Researcher: The target is subunit 1 of molybdopterin converting factor from Rhodobacterales, and the binder is an antibody Fv, numbered sequentially along each chain.

Target: MQVYYFSWVREKVGTGQEEIQTNSNTVKDLIDELSSKGENYTLAFSNLEHIKVAVDQVFVSDFNHPIKNAKEIAFFPPVTGG

Starting design: VH: DVQLQESGPSLVKPSQTLSLTCSVTGDSESIDYASWIRKFPGNRLEYMGYVTYSGSTNYNPSLKSRISITRDTSKNQYYLDLNSVTTEDTATYYCANDDFDYWGQGTLVTVSA VL: DIVLTQSPATLSVTPGNSVSLSCRASQSIIFSLHWYQQKSHESPRLLIKFIQFRNSGIPSRFSGSGSGTDFTLSINSVETEDFGMYFCQQEMGELYTFGGGTKLEIK

Predicted complex (target, then binder):
């Protein structure tokens, strides 16, 4: 599974993308797994109100969204829908 | 609200160093990092680089040999130094916050003998 | 470098009509594509981030769409205040790049 990080999420994590081998079943499980990788990840994911997610280029609002068959996941800052 | 303002000389001679300051003012919202962007005559925009709160930098590779971006967190100021300028560095220079929601007004710098 | 090619270079429109501005990337940028407006003597203004999300305070007549390499900014019922330059920008790589811009002018 390819994971992408954009904007300040990328800067806090320290990379814009990485390959992750994971048994996580949902977006939330993956976030918990990533948050445990180190201090920079913990900081990046410390407030989930500041994190938005897309699974296979489709925005998801529910962090219980399944990811078992996902090819790519992206994390990025909140967006304001005007 | 955050406000950014560029300051520095409007005229620089070739081979000198262009030095600009970005001053950040406003409410208690601090920016995590500041970016420098320039617009050439003819409306082409070029991203120059940024500096983070911790002092980490990322520079446009085409500028990397002559650019330095620094900050003074006690003054809420960010600085751009561009060495060995030529007339091709004539542009309007902008600073912007990390989300690009706030931009300075821009300052025109002309490089001329 | 990821090259962004905007078309057309200039678009003439009568106020009240709708227009679409194109941005094409030289390689996939997933959805890390943003749109800016710049009027004469003003700083760039962030309109749309991540293809389709309007920035705070941006009128609903502005919308974005696209995926992969082909992206569109749409302006429904153009108003006189909308004339100016429009730029797309990508953040997929470590180097952010801008498109060459589209000038929107009155017909």
């Amino acid at each position: 599974m390819q994971v992408y990080y954009f904007s300040w999420v990328r800067e806090k994590v320290g990379t814009g993308q990485e390959e992750i081998q994971t048994n996580s079943n949902t977006v939330k499980d993956l976030i918990d797994e990533l948050s445990s990788k180190g201090e920079n990840y913990t900081l990046a994911f410390s407030n989930l109100e500041h994190i938005k997610v897309a699974v296979d280029q489709v925005f998801v609002s529910d962090f219980n969204h399944p990811i078992k068959n996902a090819k790519e996941i992206a994390f990025f800052p909140p967006v304001t829908g005007g | 609200d955050v406000q950014l303002q560029e300051s520095g000389p409007s005229l620089v001679k070739p081979s000198q160093t262009l030095s600009l300051t970005c001053s950040v003012t406003g409410d208690s919202e601090s920016i995590d990092y500041a970016s420098w962007i320039r617009k050439f005559p003819g409306n082409r925009l070029e991203y120059m680089g940024y500096v983070t709160y911790s002092g980490s930098t990322n520079y446009n590779p085409s500028l990397k040999s002559r650019i330095s971006i620094t900050r003074d967190t006690s003054k809420n100021q960010y600085y751009l130094d561009l060495n060995s300028v030529t007339t091709e560095d004539t542009a309007t220079y902008y600073c912007a916050n990390d989300d690009f929601d706030y931009w300075g007004q821009g300052t025109l710098v002309t490089v001329s003998a | 470098d990821i090259v962004l090619t905007q078309s057309p270079a200039t678009l003439s429109v009568t106020p009240g009509n709708s227009v679409s501005l194109s941005c094409r990337a030289s390689q996939s940028i997933i959805f890390s594509l943003h749109w800016y407006q710049q009027k004469s003597h003003e700083s760039p203004r962030l309109l749309i981030k991540f293809i389709q999300f309007r920035n705070s305070g941006i009128p609903s007549r502005f919308s974005g769409s696209g995926s992969g390499t082909d992206f569109t900014l749409s302006i429904n019922s153009v108003e006189t205040e909308d004339f100016g330059m429009y730029f797309c920008q990508q953040e997929m790589g470590e180097l952010y790049t801008f498109g060459g811009g589209t000038k929107l002018e009155i017909k």

What is the site like?

Modeller: It combines a largely hydrophobic patch (target Y4, F6, F59, F76, P77 and V79) with a polar edge (S7, R10 and E11). VL makes most of the starting contacts, while VH Y50 hydrogen-bonds to target E11. Every structure and outcome here is computed, with nothing measured in an assay.

Researcher: What verdict would you give VL F50Q?

Modeller: Unfavourable; predicted binding goes down. VL F50, in CDR-L2, rests against target F6, F76, P77 and V79. With glutamine, the candidate has no reliable placement. A polar amide probably covers this hydrophobic patch poorly.

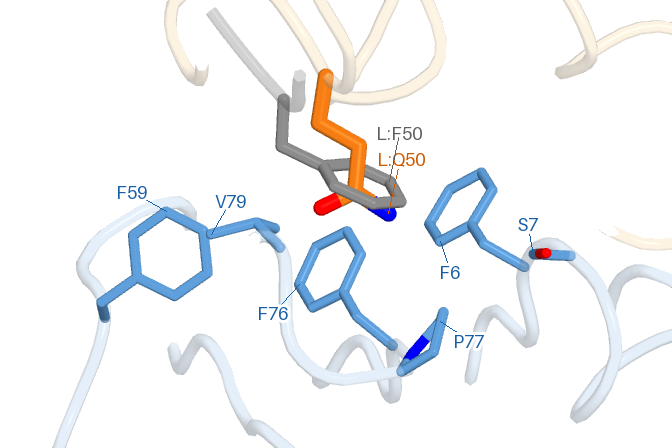
VL F50Q near target F6, F76, P77 and V79, with the old side chain gray, the new one orange and target residues blue. The close-ups each come from a single predicted structure, whose polar contacts are dashed; the text goes by what most predictions agree on, which may be fewer bonds.

Researcher: Is VL F31Y+F53L worth pursuing?

Modeller: No, it is predicted to bind worse. VL F31, in CDR-L1, meets target A54, F59 and A74, while VL F53, in CDR-L2, meets F59 and V79. The candidate's pose is uncertain. An added hydroxyl or a lost ring could each disturb nonpolar packing.

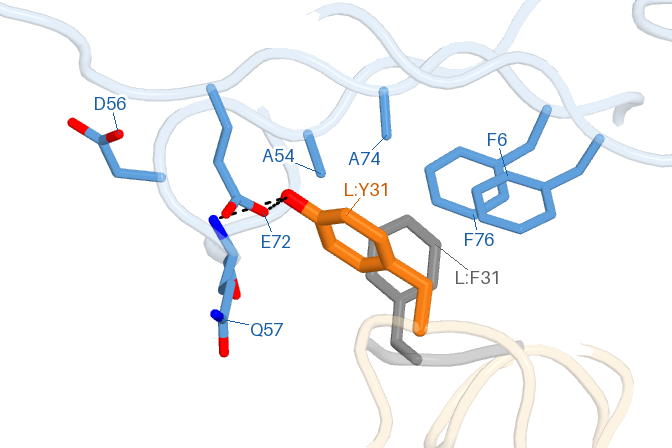
VL F31Y near target A54, Q57 and A74.

Researcher: Summarise the consequence of VL S32D+F53K.

Modeller: Greatly reduced predicted binding. VL S32 sits against target F6, and VL F53 against F59 and V79. No dependable pose remains. Both substitutions bring charge to hydrophobic surfaces, where shedding water is costly, so either could be responsible.

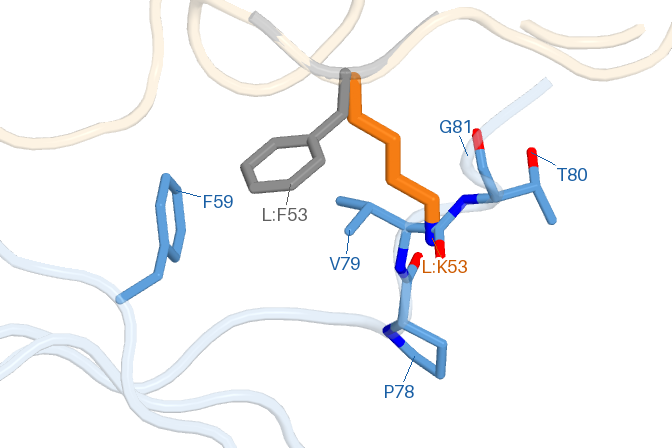
VL F53K, laid onto the earlier design's pose, near target F59 and V79.

Researcher: Does VL I30L+M92L make the binder less effective?

Modeller: No; it is predicted to be about equally effective. VL L30 keeps the contact with target Y4, and VL L92 those with Y4 and F6, as might be expected of similar hydrophobic side chains. Elsewhere, a salt bridge forms between VH D32 and target K12, while that between VL E91 and target R10 goes. The working design is still the starting one.

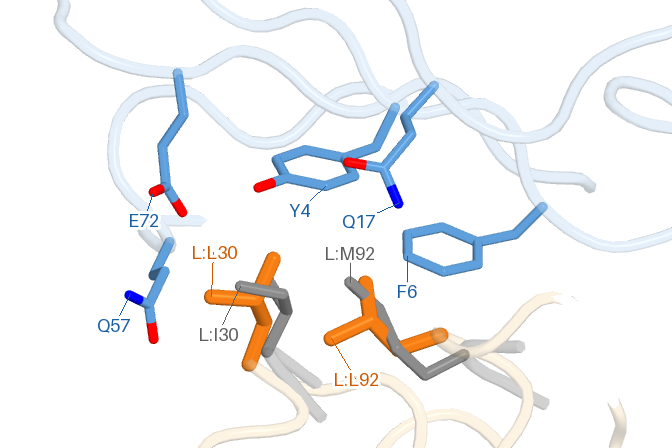
VL I30L+M92L near target Y4 and F6.

Researcher: How does VL G93Y compare with the working design?

Modeller: It matches it closely in predicted affinity. VL G93, in CDR-L3, only grazes target R10, and tyrosine finds no lasting partner, so the added ring seems to go unused.

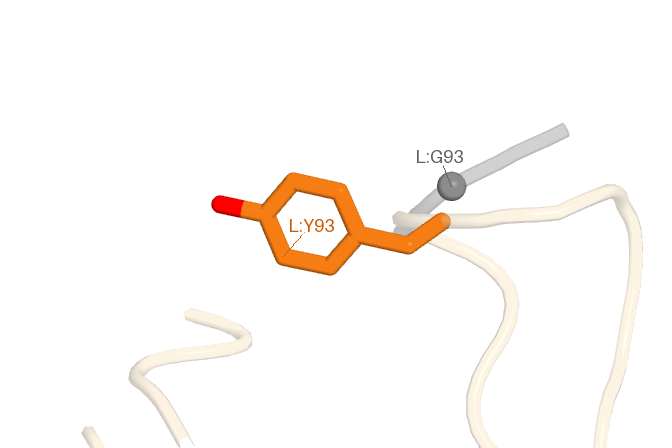
VL G93Y, with no target residue close enough to draw.

Researcher: What is your verdict on VL R54L?

Modeller: Neutral; predicted binding is flat. VL R54 brushes the target's tail at T80, G81 and G82, and leucine only brushes V79. The VL E91 salt bridge to target R10 disappears again, suggesting it is dispensable.

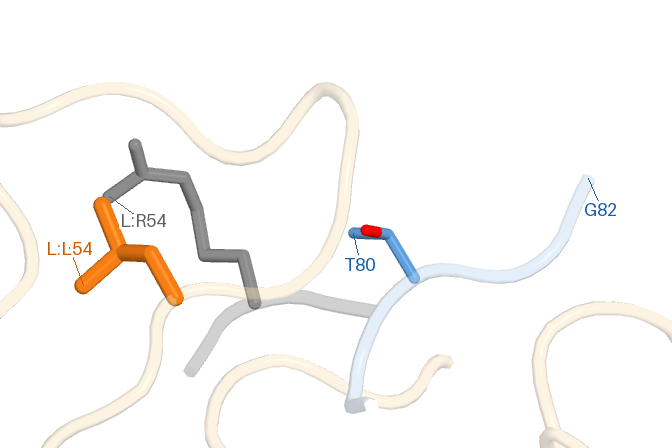
VL R54L near target T80 and G82.

Researcher: Is VL F31P+F53L worth taking further?

Modeller: No, its predicted binding is weaker. The original rings both reach target F59, and without them the complex cannot be placed with confidence. Proline may also strain CDR-L1, but the substitutions' effects cannot be separated.

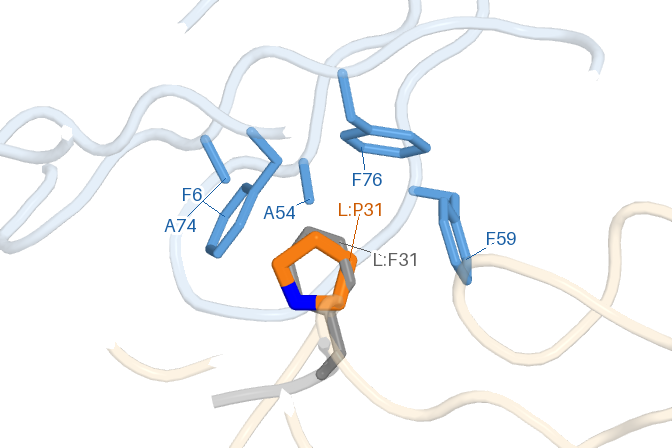
VL F31P near target A54, F59 and A74.

Researcher: Sum up the effect of VL F53N+R54N.

Modeller: Reduced predicted binding, with no trustworthy pose. VL R54 has only fleeting contacts and tolerates leucine, so the likelier cause is a small polar residue replacing VL F53 against target F59 and V79. This pair does not prove that.

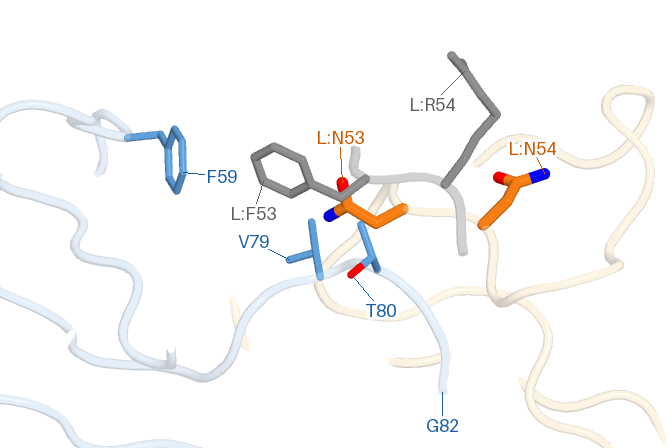
VL F53N+R54N near target F59, V79, T80 and G82.

Researcher: Does VL F50L leave the binder less effective?

Modeller: Yes, less effective in the prediction, and its placement is unresolved. Leucine is hydrophobic but lacks the broad face that VL F50 offers target F6, F76, P77 and V79. With glutamine also falling short, this position appears to need an aromatic ring.

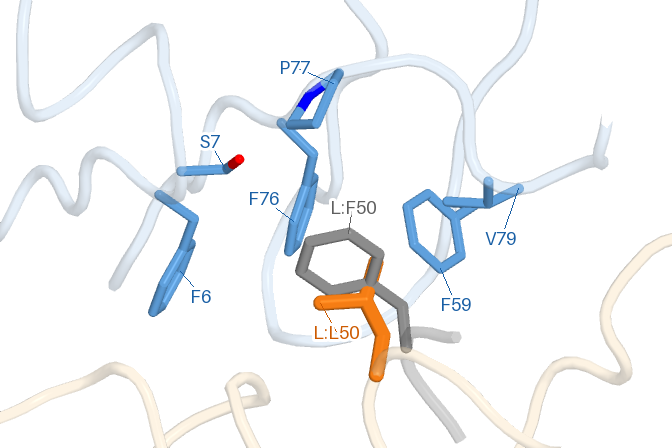
VL F50L near target F6, F76, P77 and V79.

Researcher: How does VL F53E measure up to the working design?

Modeller: It falls far short in predicted affinity. Carboxylate replaces the ring lying against target F59 and V79, and no convincing pose emerges. This lone substitution supports the inference that the spot suits a nonpolar side chain.

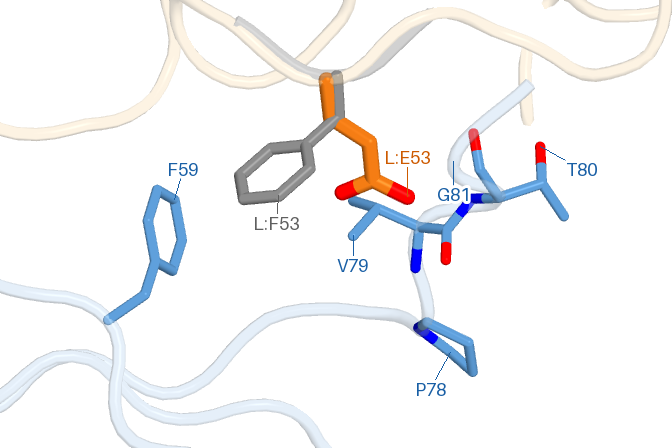
VL F53E, laid onto the earlier design's pose, near target F59 and V79.

Researcher: What verdict does VL E94S get?

Modeller: Favourable; predicted binding goes up, and this becomes the working design. VL E94, in CDR-L3, has no stable target contact, and serine only skims target R10. Meanwhile, VL F31 loses its packing with target F59, and VL Y96 with R10. The contacts do not explain the gain.

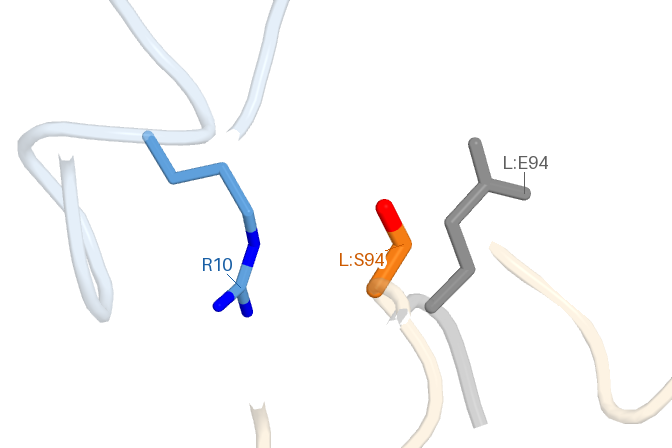
VL E94S near target R10.

Researcher: Is VL Q52E worth pursuing?

Modeller: No, it is expected to bind worse. Neither side chain holds a target contact in this background. Elsewhere, VL F31 loses target Q57 and VL E91 loses its backbone hydrogen bond to R10, though VH Y33 gains target S7 and VL I30 gains E72. The cause is unclear.

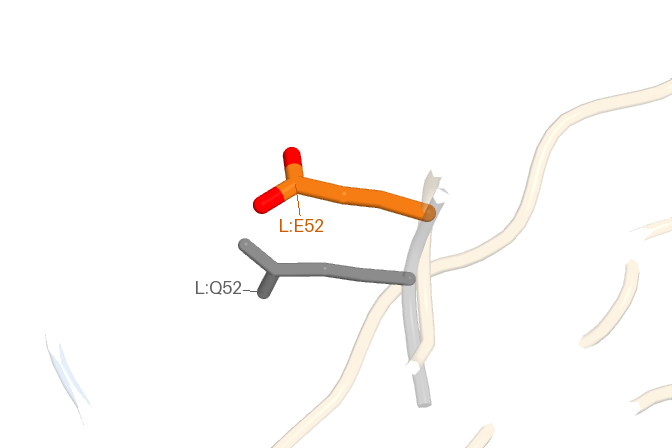
VL Q52E, with no target residue close enough to draw.

Researcher: Summarise what VL E91D does.

Modeller: Sharply reduced predicted binding, with no reliable pose. VL E91, in CDR-L3, hydrogen-bonds to the side chain and backbone of target S7 and also engages F6 and R10. Aspartate keeps the charge but is one carbon shorter, so reach probably matters.

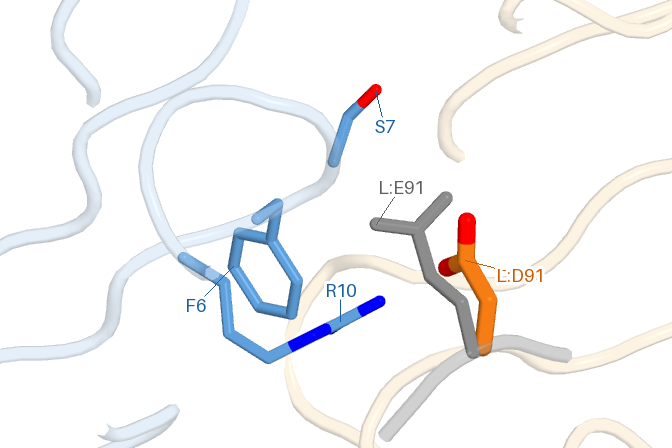
VL E91D near target F6, S7 and R10.

Researcher: Does VL I51R render the binder less effective?

Modeller: No, it is predicted to be more effective, and it joins VL E94S in the working design. VL I51 has no persistent contact, whereas the longer arginine just reaches target Q57 and F59. VL I30 gains Q57, and VL F31 and Y96 recover F59 and R10, although VL E91 loses some contact with S7 and R10. The benefit may be partly indirect.

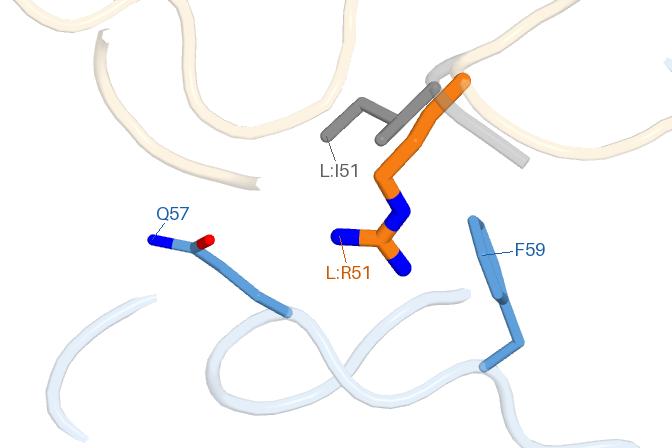
VL I51R near target Q57 and F59.

Researcher: How does VL F50W+F53L compare with the working design?

Modeller: It outperforms it in predicted affinity, and both substitutions are kept. VL W50 retains target F6, F76 and P77, adds F59, and hydrogen-bonds to the P77 backbone, which phenylalanine's ring cannot do. VL L53 keeps target F59 and V79 and adds K52. Neither earns the credit alone, but leucine is evidently acceptable here, despite appearing in earlier, weaker pairs.

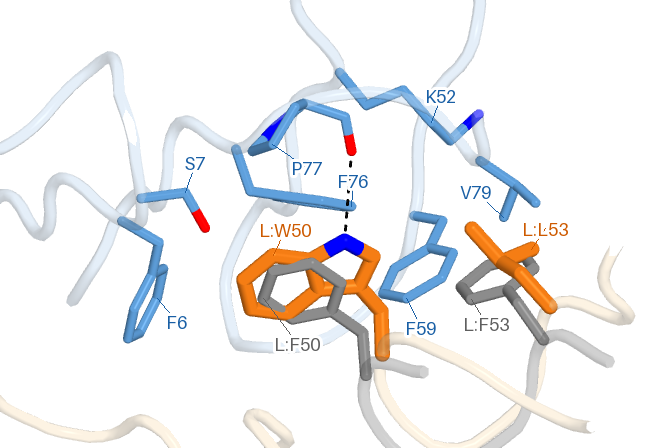
VL F50W+F53L near target F6, K52, F59, F76, P77 and V79.

Researcher: What is the verdict on VL M92H?

Modeller: Unfavourable; predicted binding drops. VL M92 nestles against target Y4 and F6, which histidine hardly reaches. Since leucine preserves those contacts, a nonpolar chain seems to fit better than a polar ring.

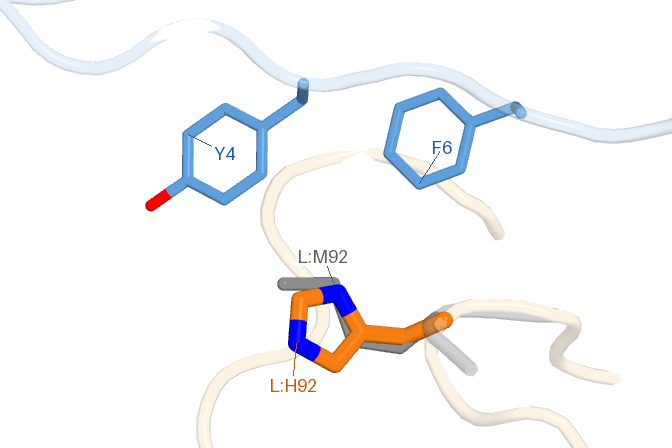
VL M92H near target Y4 and F6.

Researcher: Is VL I29V+F31I worth pursuing?

Modeller: Yes, it is predicted to bind better and becomes the working design. VL position 29 stays out of regular contact. VL I31 keeps target Q57, F59 and F76 but gives up A54 and A74, while the backbone of framework residue VL G68 gains a hydrogen bond to Q57. A compact side chain may let the loop settle closer, without proline's backbone constraint, though either substitution could contribute.

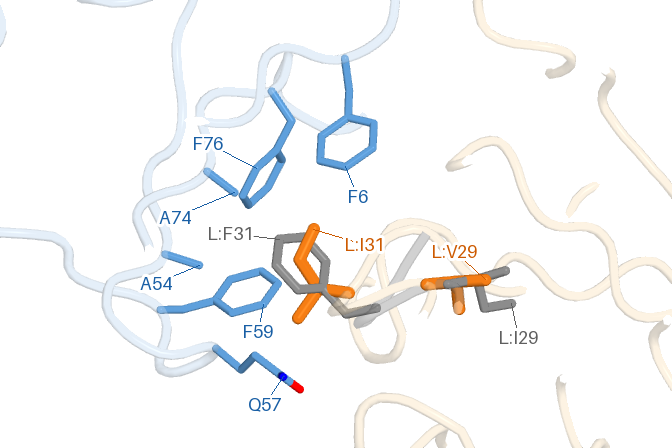
VL I29V+F31I near target A54, Q57, F59, A74 and F76.

Researcher: Which design is best overall?

Modeller: The one carrying VL I29V+F31I+F50W+I51R+F53L+E94S. Its predicted binding is far better than the start's, and its modelled interface is confident.

Final design: VH: DVQLQESGPSLVKPSQTLSLTCSVTGDSESIDYASWIRKFPGNRLEYMGYVTYSGSTNYNPSLKSRISITRDTSKNQYYLDLNSVTTEDTATYYCANDDFDYWGQGTLVTVSA VL: DIVLTQSPATLSVTPGNSVSLSCRASQSVIISLHWYQQKSHESPRLLIKWRQLRNSGIPSRFSGSGSGTDFTLSINSVETEDFGMYFCQQEMGSLYTFGGGTKLEIK

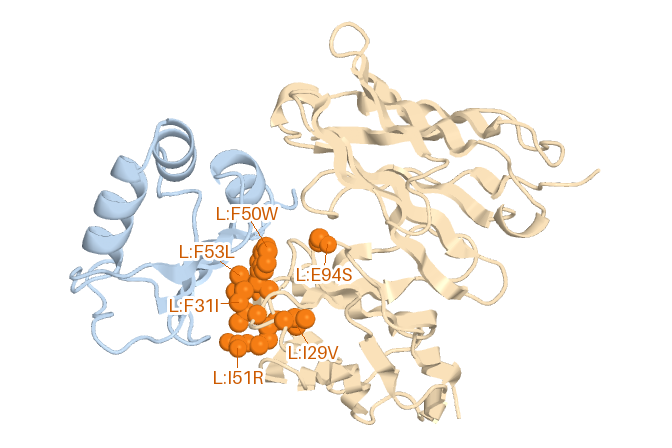
The whole final complex, with the target pale blue, the binder pale orange and side chains that differ from the start as orange spheres.

Researcher: What does this target want from a binder?

Modeller: The predictions favor covering its hydrophobic patch with a large aromatic at VL 50 and nonpolar side chains at VL 30, 31, 53 and 92. Tryptophan at 50, leucine at 53 and isoleucine at 31 serve well, each within a paired change.

Around that patch, they favor glutamate at VL 91 to reach target S7, serine at VL 94, and arginine at VL 51, which hydrogen-bonds to the target's Q57 backbone in the final model. There, VH Y50 also bonds to target E11, and VH D99, D101 and Y102 hold the T80 to G82 tail, though no candidate tests those positions.

The predictions argue against charged or polar residues at VL 53, glutamine or leucine at VL 50, glutamate at VL 52, histidine at VL 92, and shortening VL E91. Aspartate at VL 32 and tyrosine or proline at VL 31 are also suspect, but appear only alongside other substitutions.